# Mutating a helical minibinder against a Pedobacter sigma factor domain protein

An arginine on one of the target's helices is the landmark of this site: the starting binder surrounds it with side chains and hydrogen bonds. The target is an RNA polymerase sigma factor 70 region 4 type 2 domain-containing protein from Pedobacter, and the sequence used may be a single domain of it. The binder has 65 residues in three helices. All structures and outcomes here are computed predictions, and nothing has been measured.

Target sequence: MPYKHYHDHELAELLQSGDERAYAEIYHRYHACLYIHAFKRLQLREECRDLIHELFTILWIKRSEIIFKTTLSGYLYAAVRNRIFDLLAKQKLEKSYVQSIQHFAEHGLVTTDYLARQNQLRAIIDQEIASLPPRTRQIFEMSRKHFLSHQEIAKALNLSEQTVKSTVNNALKVLRVKLGTMMSIHPPIFF

Starting binder: SSPDAKRAQELLDMLRDYLATDDQDEAEDKLKKLLEDIKEYAKAGGTKKPKVSYIAQIAQFMENA

Structure prediction before any mutation:
């Protein structure tokens, strides 16, 4: 990327003037970090991916109209936070509505304790992911939560594709072992 | 005893086997088969059992993780 050594304020000025290469550098610099930030709050892979893609689409379309009152980073994180808030507000309303309907149609597929179990399982799994060595966790999240290819991760981190693949596979094995152990020790939690 | 209860136990055994699988390629194949079998079980009206709902949650999380 031709601008990888430029400061954020330089990229912002170039972006505002319509520089496509500055836009690409901003994307590469921020896409993964913004996705991780969104995922920590939403925990919904497709919604986070769509949110980040929409954010960058709007950034490009409105590039000459954006006023960076703070830093480029500050603008991007504020934009993500505002969209997360909107999605969480919508999700909260939909959850309340769905819970009412599911009580009525509960003889179908999903029990009222399904969401509580999902949240508990997510918290356990998030704890295991957070316990991975920092590089392993970074690679795992880039691959499994941000849908980056092994090639894209390898390029971004200056690693071989084989190293990226083995790192992701090792992280998945750790999760399988943890879940297997938990199912053996805590059957009532899982039944 | 019932065929439905027996199938639910088979799904649990498949999940346990998947979680105990060391080789990633084998594990992925087992997870795909498990998810397909859960879908067919759900279509047959079997998803009200807490055991199967829980198996589905774990399998789906690992597919998405």
């Amino acid at each position: 990327m031709p601008y990888k050594h430029y400061h954020d304020h330089e990229l912002a000025e170039l972006l505002q003037s319509g520089d496509e290469r500055a836009y690409a550098e901003i994307y590469h610099r921020y896409h993964a970090c913004l996705y991780i930030h969104a995922f920590k709050r939403l925990q919904l892979r497709e919604e986070c991916r769509d949110l980040i893609h929409e954010l960058f689409t709007i950034l490009w379309i409105k590039r000459s109209e954006i006023i960076f009152k703070t830093t480029l980073s500050g603008y991007l994180y504020a934009a993500v936070r505002n969209r997360i808030f909107d999605l969480l507000a919508k999700q909260k309303l939909e959850k309340s509505y769905v819970q009412s309907i599911q009580h009525f149609a509960e003889h179908g597929l999903v029990t009222t304790d399904y969401l509580a179990r999902q949240n508990q399982l997510r918290a356990i799994i998030d704890q295991e992911i957070a316990s991975l060595p920092p590089r392993t966790r970074q690679i795992f999240e880039m691959s499994r939560k941000h849908f980056l290819s092994h090639q894209e991760i390898a390029k971004a981190l200056n690693l071989s594709e084989q190293t990226v693949k083995s790192t992701v596979n090792n992280a998945l094995k750790v999760l399988r072992v943890k879940l297997g152990t938990m199912m053996s020790i805590h059957p009532p939690i899982f039944f | 005893s019932s065929p439905d209860a027996k199938r639910a136990q088979e799904l649990l055994d498949m999940l346990r086997d998947y979680l105990a699988t060391d080789d990633q390629d084998e594990a992925e194949d087992k997870l795909k088969k498990l998810l397909e079998d859960i879908k067919e079980y759900a279509k047959a009206g079997g998803t009200k059992k807490p055991k199967v709902s829980y198996i589905a949650q774990i399998a789906q999380f690992m597919e998405n993780a």

The landmark is target Arg176, which meets the end of binder helix 1, the following loop and the start of helix 2. Binder helix 3 runs along target Tyr114, Arg117, Leu121, Ile125 and Met183. Each candidate carries one new binder mutation and is compared with the incumbent, the best design up to that point.

## A27R

Replacing Ala27 in binder helix 2 with arginine sharply reduces predicted binding. The alanine packs against target Arg176, whereas the mutant cannot be placed on the target with confidence. A long, positive side chain probably both crowds and repels Arg176, though there is no reliable pose to confirm it. The starting design remains the incumbent.

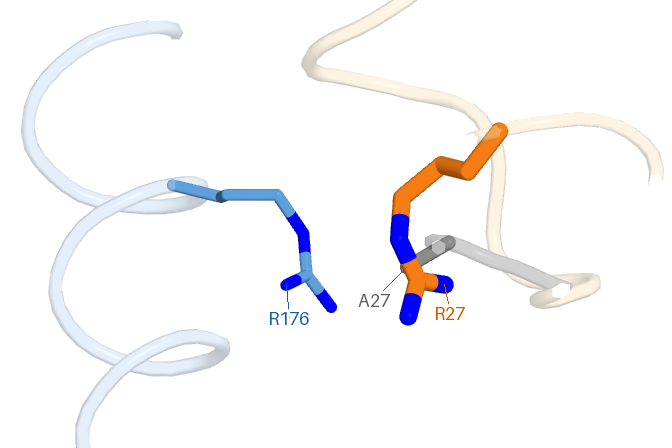
Binder mutation A27R beside target Arg176, with the old side chain in gray, the new one in orange and target residues in blue. These views use one predicted model apiece and draw its polar contacts as dashes; a bond that most other predictions lack is treated as absent in the text.

## Q57S

Predicted binding is improved when Gln57 in helix 3 becomes serine. The glutamine lies against target Tyr114 and hydrogen bonds to its backbone and to Arg117. Serine gives up the bond to Tyr114 but keeps the one to Arg117, packs against both residues, and bonds to target Gln118 through its own backbone. Binder Phe61 also gains contact with Gln118. The shorter side chain may let the helix settle closer while still offering a polar group. Q57S is carried forward.

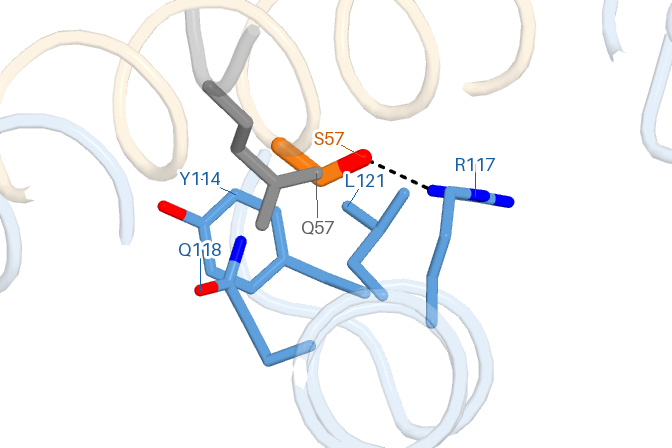
Q57S with target Tyr114, Arg117, Gln118 and Leu121.

## L19M

Methionine in place of Leu19, in helix 1, brings a large reduction in predicted binding. Leucine rests on target Arg176, Leu179 and Gly180. Methionine touches these too and reaches Met183 as well, so the contacts do not explain the loss. Leucine's branched, less flexible shape may simply fit better. The incumbent keeps Leu19.

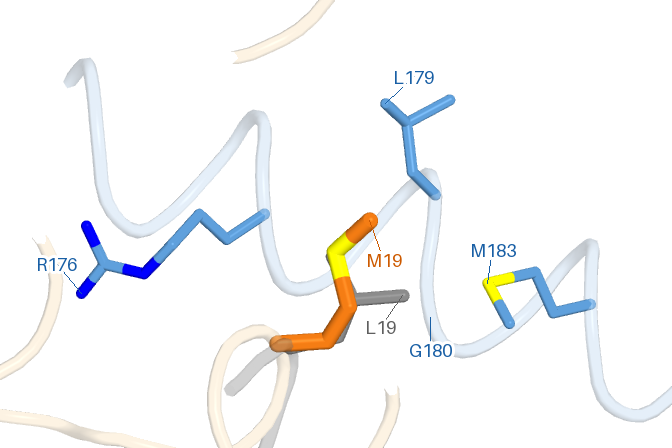
L19M with target Arg176, Leu179, Gly180 and Met183.

## A65G

Changing the binder's last residue, Ala65, to glycine reduces predicted binding. The alanine's backbone hydrogen bonds to target Arg144, while glycine makes no lasting contact. The rest of the interface shifts: binder Phe61 takes up a backbone bond to Arg144 and touches Ile129, and Ser57 gains a bond to Gln118. Meanwhile binder Lys39, Ser53 and Ser57 lose their packing on target His103, Leu109 and Tyr114, respectively. Glycine's flexibility plausibly loosens the end of helix 3, and the mutation is dropped.

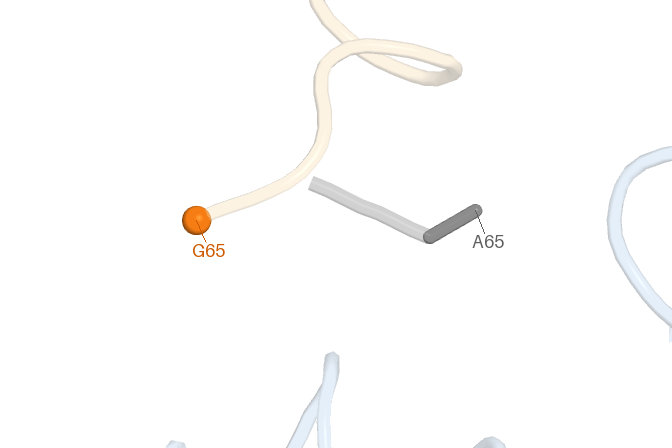
A65G, with the old binder laid onto the new pose and no target residue near enough to be drawn.

## K51N

With asparagine replacing Lys51 in helix 3, predicted binding is reduced. Both side chains pack on target Phe191, and the losses appear elsewhere. Binder Ile38 leaves target Phe104, Val52 leaves Leu109, and Ser53 loses its hydrogen bond to the Leu109 backbone. Asparagine is short and a poorer helix former than lysine, so it may disturb how this end of the helix sits. Lys51 stays.

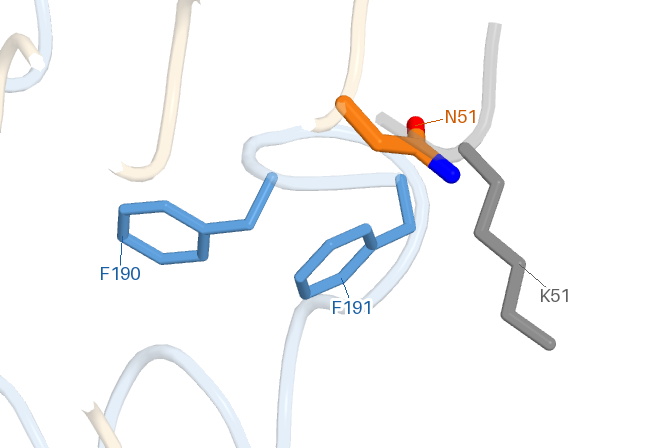
K51N with target Phe190 and Phe191.

## F61A

Trimming Phe61 in helix 3 to alanine improves predicted binding. The ring lies across target Gln118, Leu121, Arg122 and Ile125. Alanine keeps only the Leu121 contact, and binder Ala65 now packs on Ile125. The likely reading is that the ring, for all the surface it covers, holds the end of the helix away from its best position. This candidate becomes the incumbent, carrying Q57S and F61A.

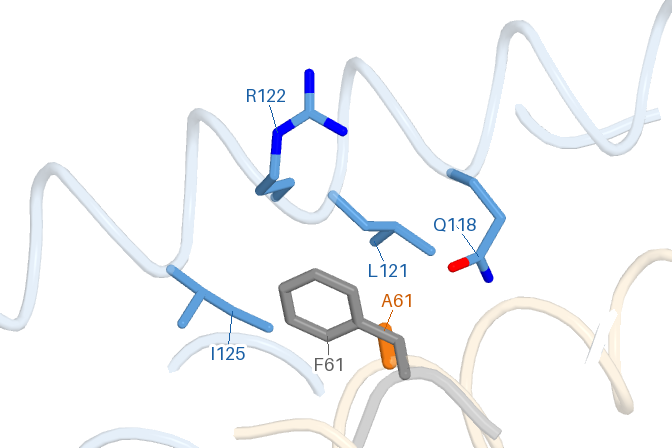
F61A with target Gln118, Leu121, Arg122 and Ile125.

## P50E

Glutamate at Pro50, early in helix 3, leaves predicted binding essentially unchanged. Proline only grazes target Phe191, and glutamate only grazes Phe190. Binder Ser53 gains packing and a hydrogen bond with target Thr111, with no clear net benefit. The position seems peripheral enough to accept very different chemistry, and the incumbent is retained.

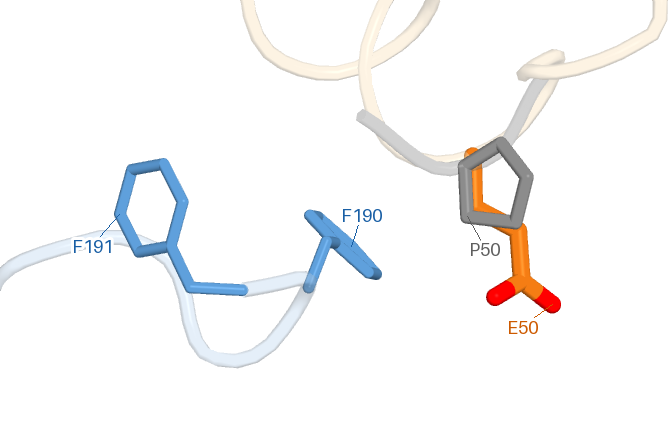
P50E with target Phe190 and Phe191.

## K49I

Predicted binding is about the same after Lys49 in helix 3 is changed to isoleucine. The lysine brushes target His107, Gly108 and Leu109, and isoleucine has no persistent contact. Those light touches appear to contribute little in this design, and the hydrophobic replacement finds nothing to pack against. The mutation is not kept.

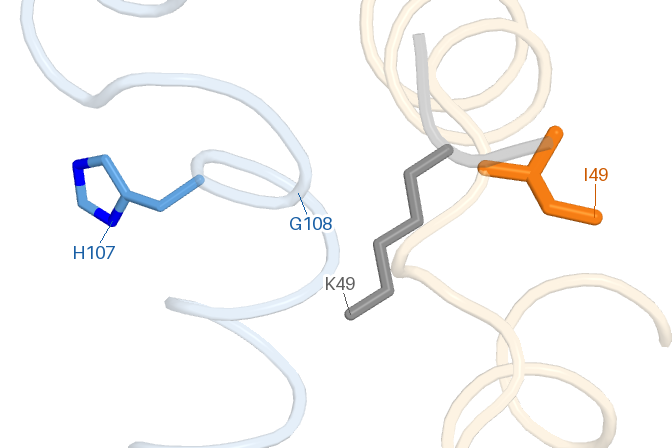
K49I with target His107 and Gly108.

## S57V

Valine at binder position 57 reduces predicted binding relative to serine. Serine packs on target Tyr114 and Arg117, with a backbone hydrogen bond to Gln118. Valine packs on all of these and on Leu121, but the hydrogen bond is gone. Binder Tyr54 also loses target Met183, and Ala65 loses Ile125. Since serine outperforms both glutamine and valine, this spot probably needs a small residue, with extra bulk displacing contacts along the helix. Ser57 is retained.

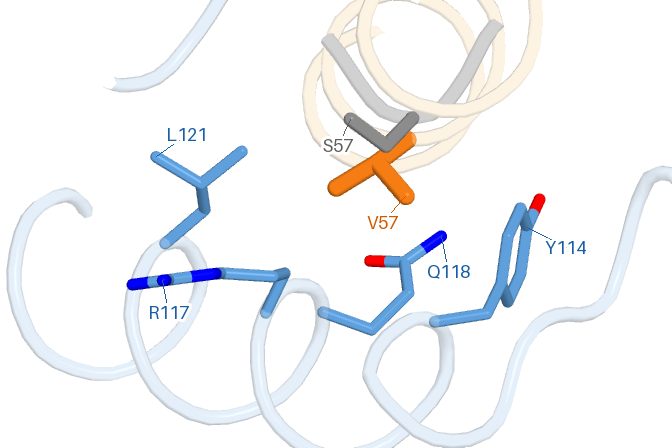
S57V with target Tyr114, Arg117, Gln118 and Leu121.

## A42T

Substituting threonine for Ala42 in helix 2 makes no appreciable difference to predicted binding. Alanine packs on target His107 and Leu109, while the larger, branched threonine holds no stable contact. That the loss costs so little suggests this contact is dispensable. The incumbent keeps alanine.

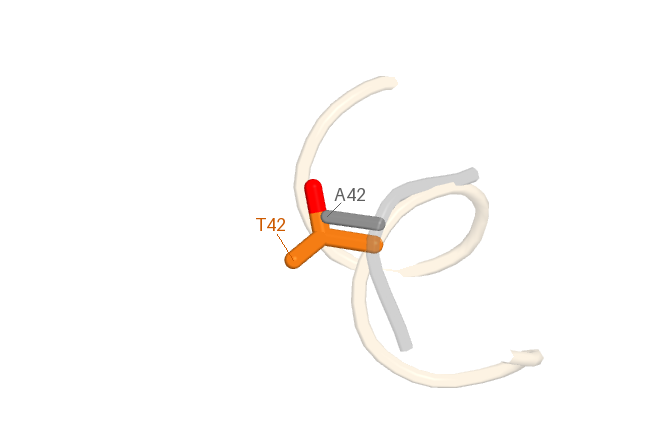
A42T, with the old binder laid onto the new pose and no target residue within drawing range.

## Q60M

Exchanging Gln60 in helix 3 for methionine improves predicted binding. Glutamine touches and hydrogen bonds to target Ser100. Methionine gives up that bond and packs among Tyr97, Ser100, Ile101 and Phe104, a largely hydrophobic patch that should suit a flexible, nonpolar side chain. Binder Lys39 now packs on and hydrogen bonds to Ser100, and its backbone bonds to target His103. The gain may come from covering the patch while another residue takes over the serine's polar needs. Q60M joins Q57S and F61A in the incumbent.

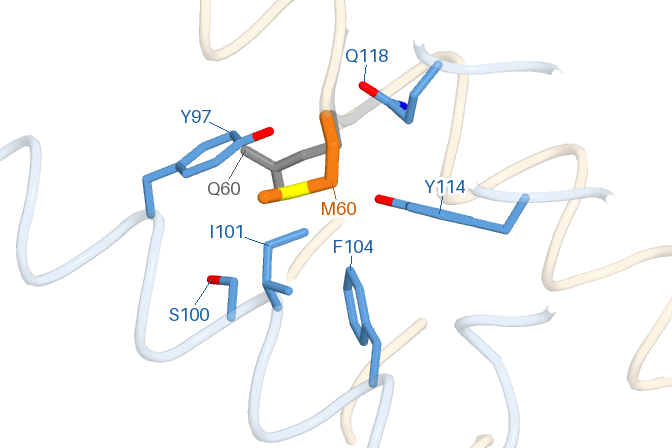
Q60M with target Tyr97, Ser100, Ile101, Phe104, Tyr114 and Gln118.

## A61E

Predicted binding is greatly reduced when binder Ala61 becomes glutamate. Alanine packs on target Leu121, but the mutant yields no trustworthy pose. Target Arg122 is nearby and might seem to invite an acid, yet the position also faces Leu121 and Ile125, where burying a charge would probably be costly. Ala61 stays.

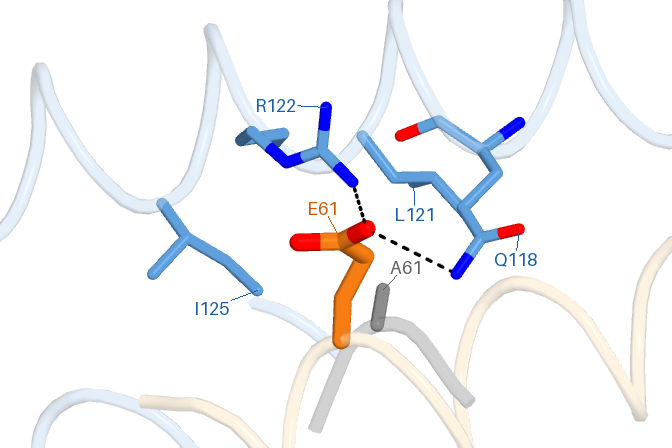
A61E with target Gln118, Leu121, Arg122 and Ile125.

## K51M

Methionine at binder Lys51 leaves predicted binding effectively unchanged. Packing moves from target Phe191 to Phe190, and binder Tyr54 loses its contact with Phe191. Taken with K51N, this suggests that the lysine's charge matters less than a long, helix-friendly side chain able to lie against an aromatic ring. The incumbent stands.

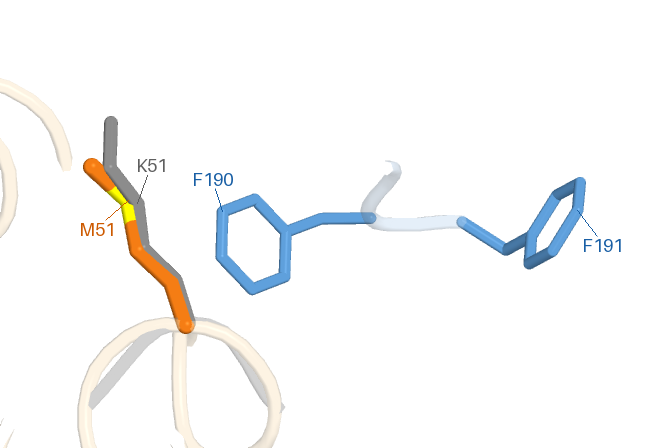
K51M with target Phe190 and Phe191.

## A61K

Putting lysine at binder position 61 reduces predicted binding severely. Alanine's contact with target Leu121 gives way to a complex that cannot be modelled reliably. Both charges fare badly here, whereas the larger phenylalanine still supports a pose, so size alone is an unlikely explanation. The position appears to need a nonpolar residue, preferably a small one, and alanine is kept.

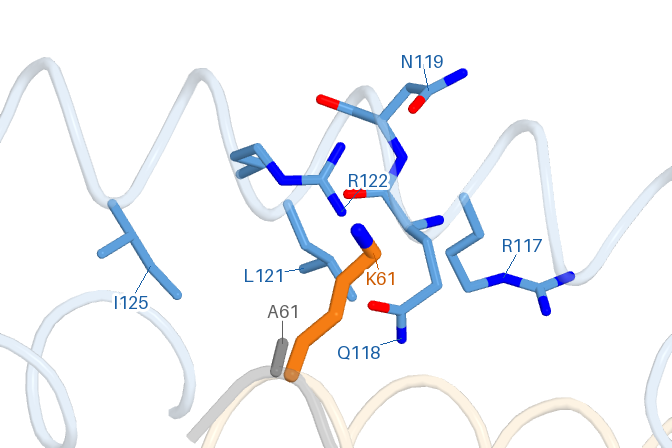
A61K, with the variant laid onto the earlier design's pose, beside target Arg117, Gln118, Asn119, Leu121, Arg122 and Ile125.

## N64L

Leucine for Asn64, at the end of helix 3, has no clear effect on predicted binding. Either residue packs against target Tyr97, and the added hydrophobicity brings no new partner. The position may be too exposed to reward it. The incumbent keeps asparagine.

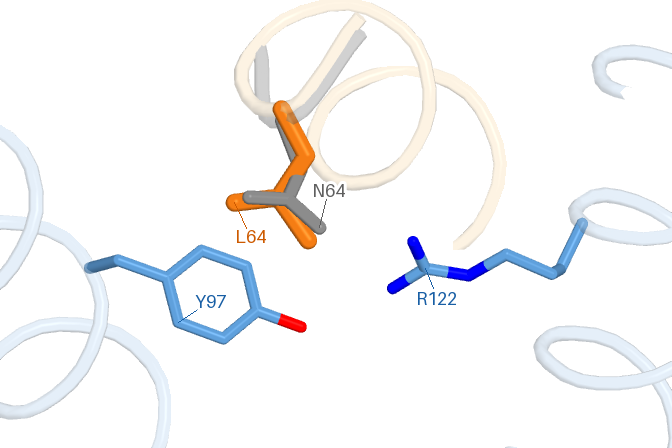
N64L with target Tyr97 and Arg122.

## L19D

Aspartate in place of binder Leu19 causes a steep reduction in predicted binding. Of leucine's contacts with target Arg176, Leu179 and Gly180, only Leu179 remains. Binder Asp22 loses its packing on Lys173 and its backbone bond to Arg176, and Ala27 also leaves Arg176. New interactions do not compensate: binder Asp25 forms a salt bridge with target Lys165, Tyr54 bonds to the His186 backbone, and Ser57 bonds to Arg117. With methionine also faring badly, the position seems to depend on leucine's shape as well as its nonpolar character. Leu19 is retained.

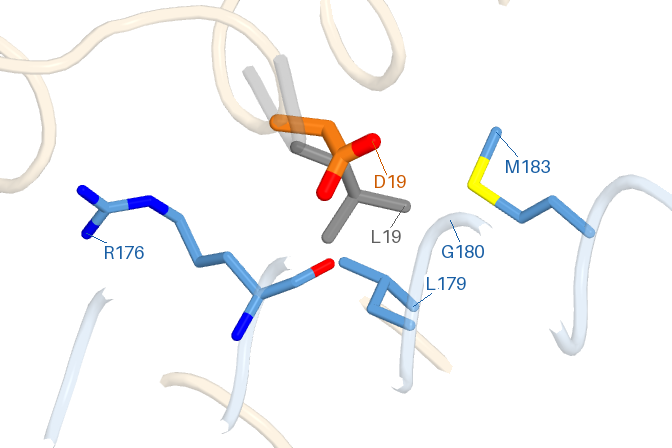
L19D with target Arg176, Leu179, Gly180 and Met183.

## The resulting design

The best design carries Q57S, Q60M and F61A, all in helix 3. Its predicted binding is greatly improved over the start, and its interface is modelled with confidence.

Final binder: SSPDAKRAQELLDMLRDYLATDDQDEAEDKLKKLLEDIKEYAKAGGTKKPKVSYIASIAMAMENA

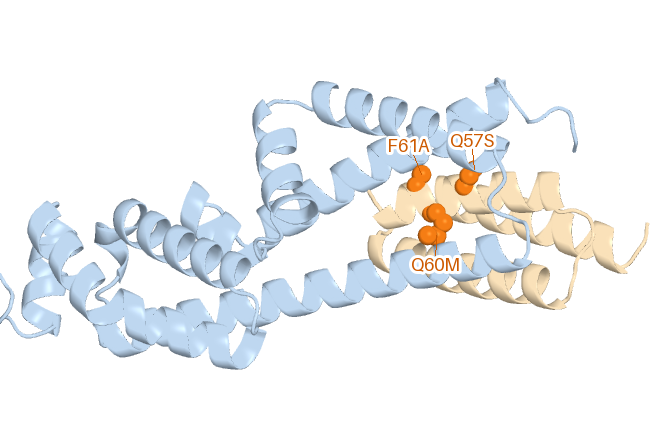
The whole final complex, with the target in pale blue, the binder in pale orange and the side chains that differ from the start as orange spheres.

## What this target wants from a binder

Around target Arg176, the predictions favor keeping binder Leu19 and a small residue at position 27. Methionine or aspartate at 19 and arginine at 27 all carry large predicted penalties. Binder Tyr18, Thr21, Asp22 and Gln24 complete this patch, with Asp22 also forming a salt bridge to target Lys173, though none of them has been varied.

Along helix 3, the predictions favor small residues facing the target's Tyr114 to Ile125 stretch: serine at 57 and alanine at 61. They favor methionine at 60, where there is room to reach target Tyr97, Ile101 and Phe104. Alanine is preferred to glycine at 65, and a long side chain such as lysine or methionine to asparagine at 51. Binder Tyr54, Ile58 and Met62 supply further, untested packing against target Leu121, Leu175, Leu179 and Met183. Positions 42, 49, 50 and 64 each tolerate the one substitution tried, without gain.

The models argue against bulk at 57, against either charge at 61, and against choosing a side chain merely because it touches more of the target. Met19, Val57 and Phe61 each reach more target residues than the preferred alternative, and each gives weaker predicted binding.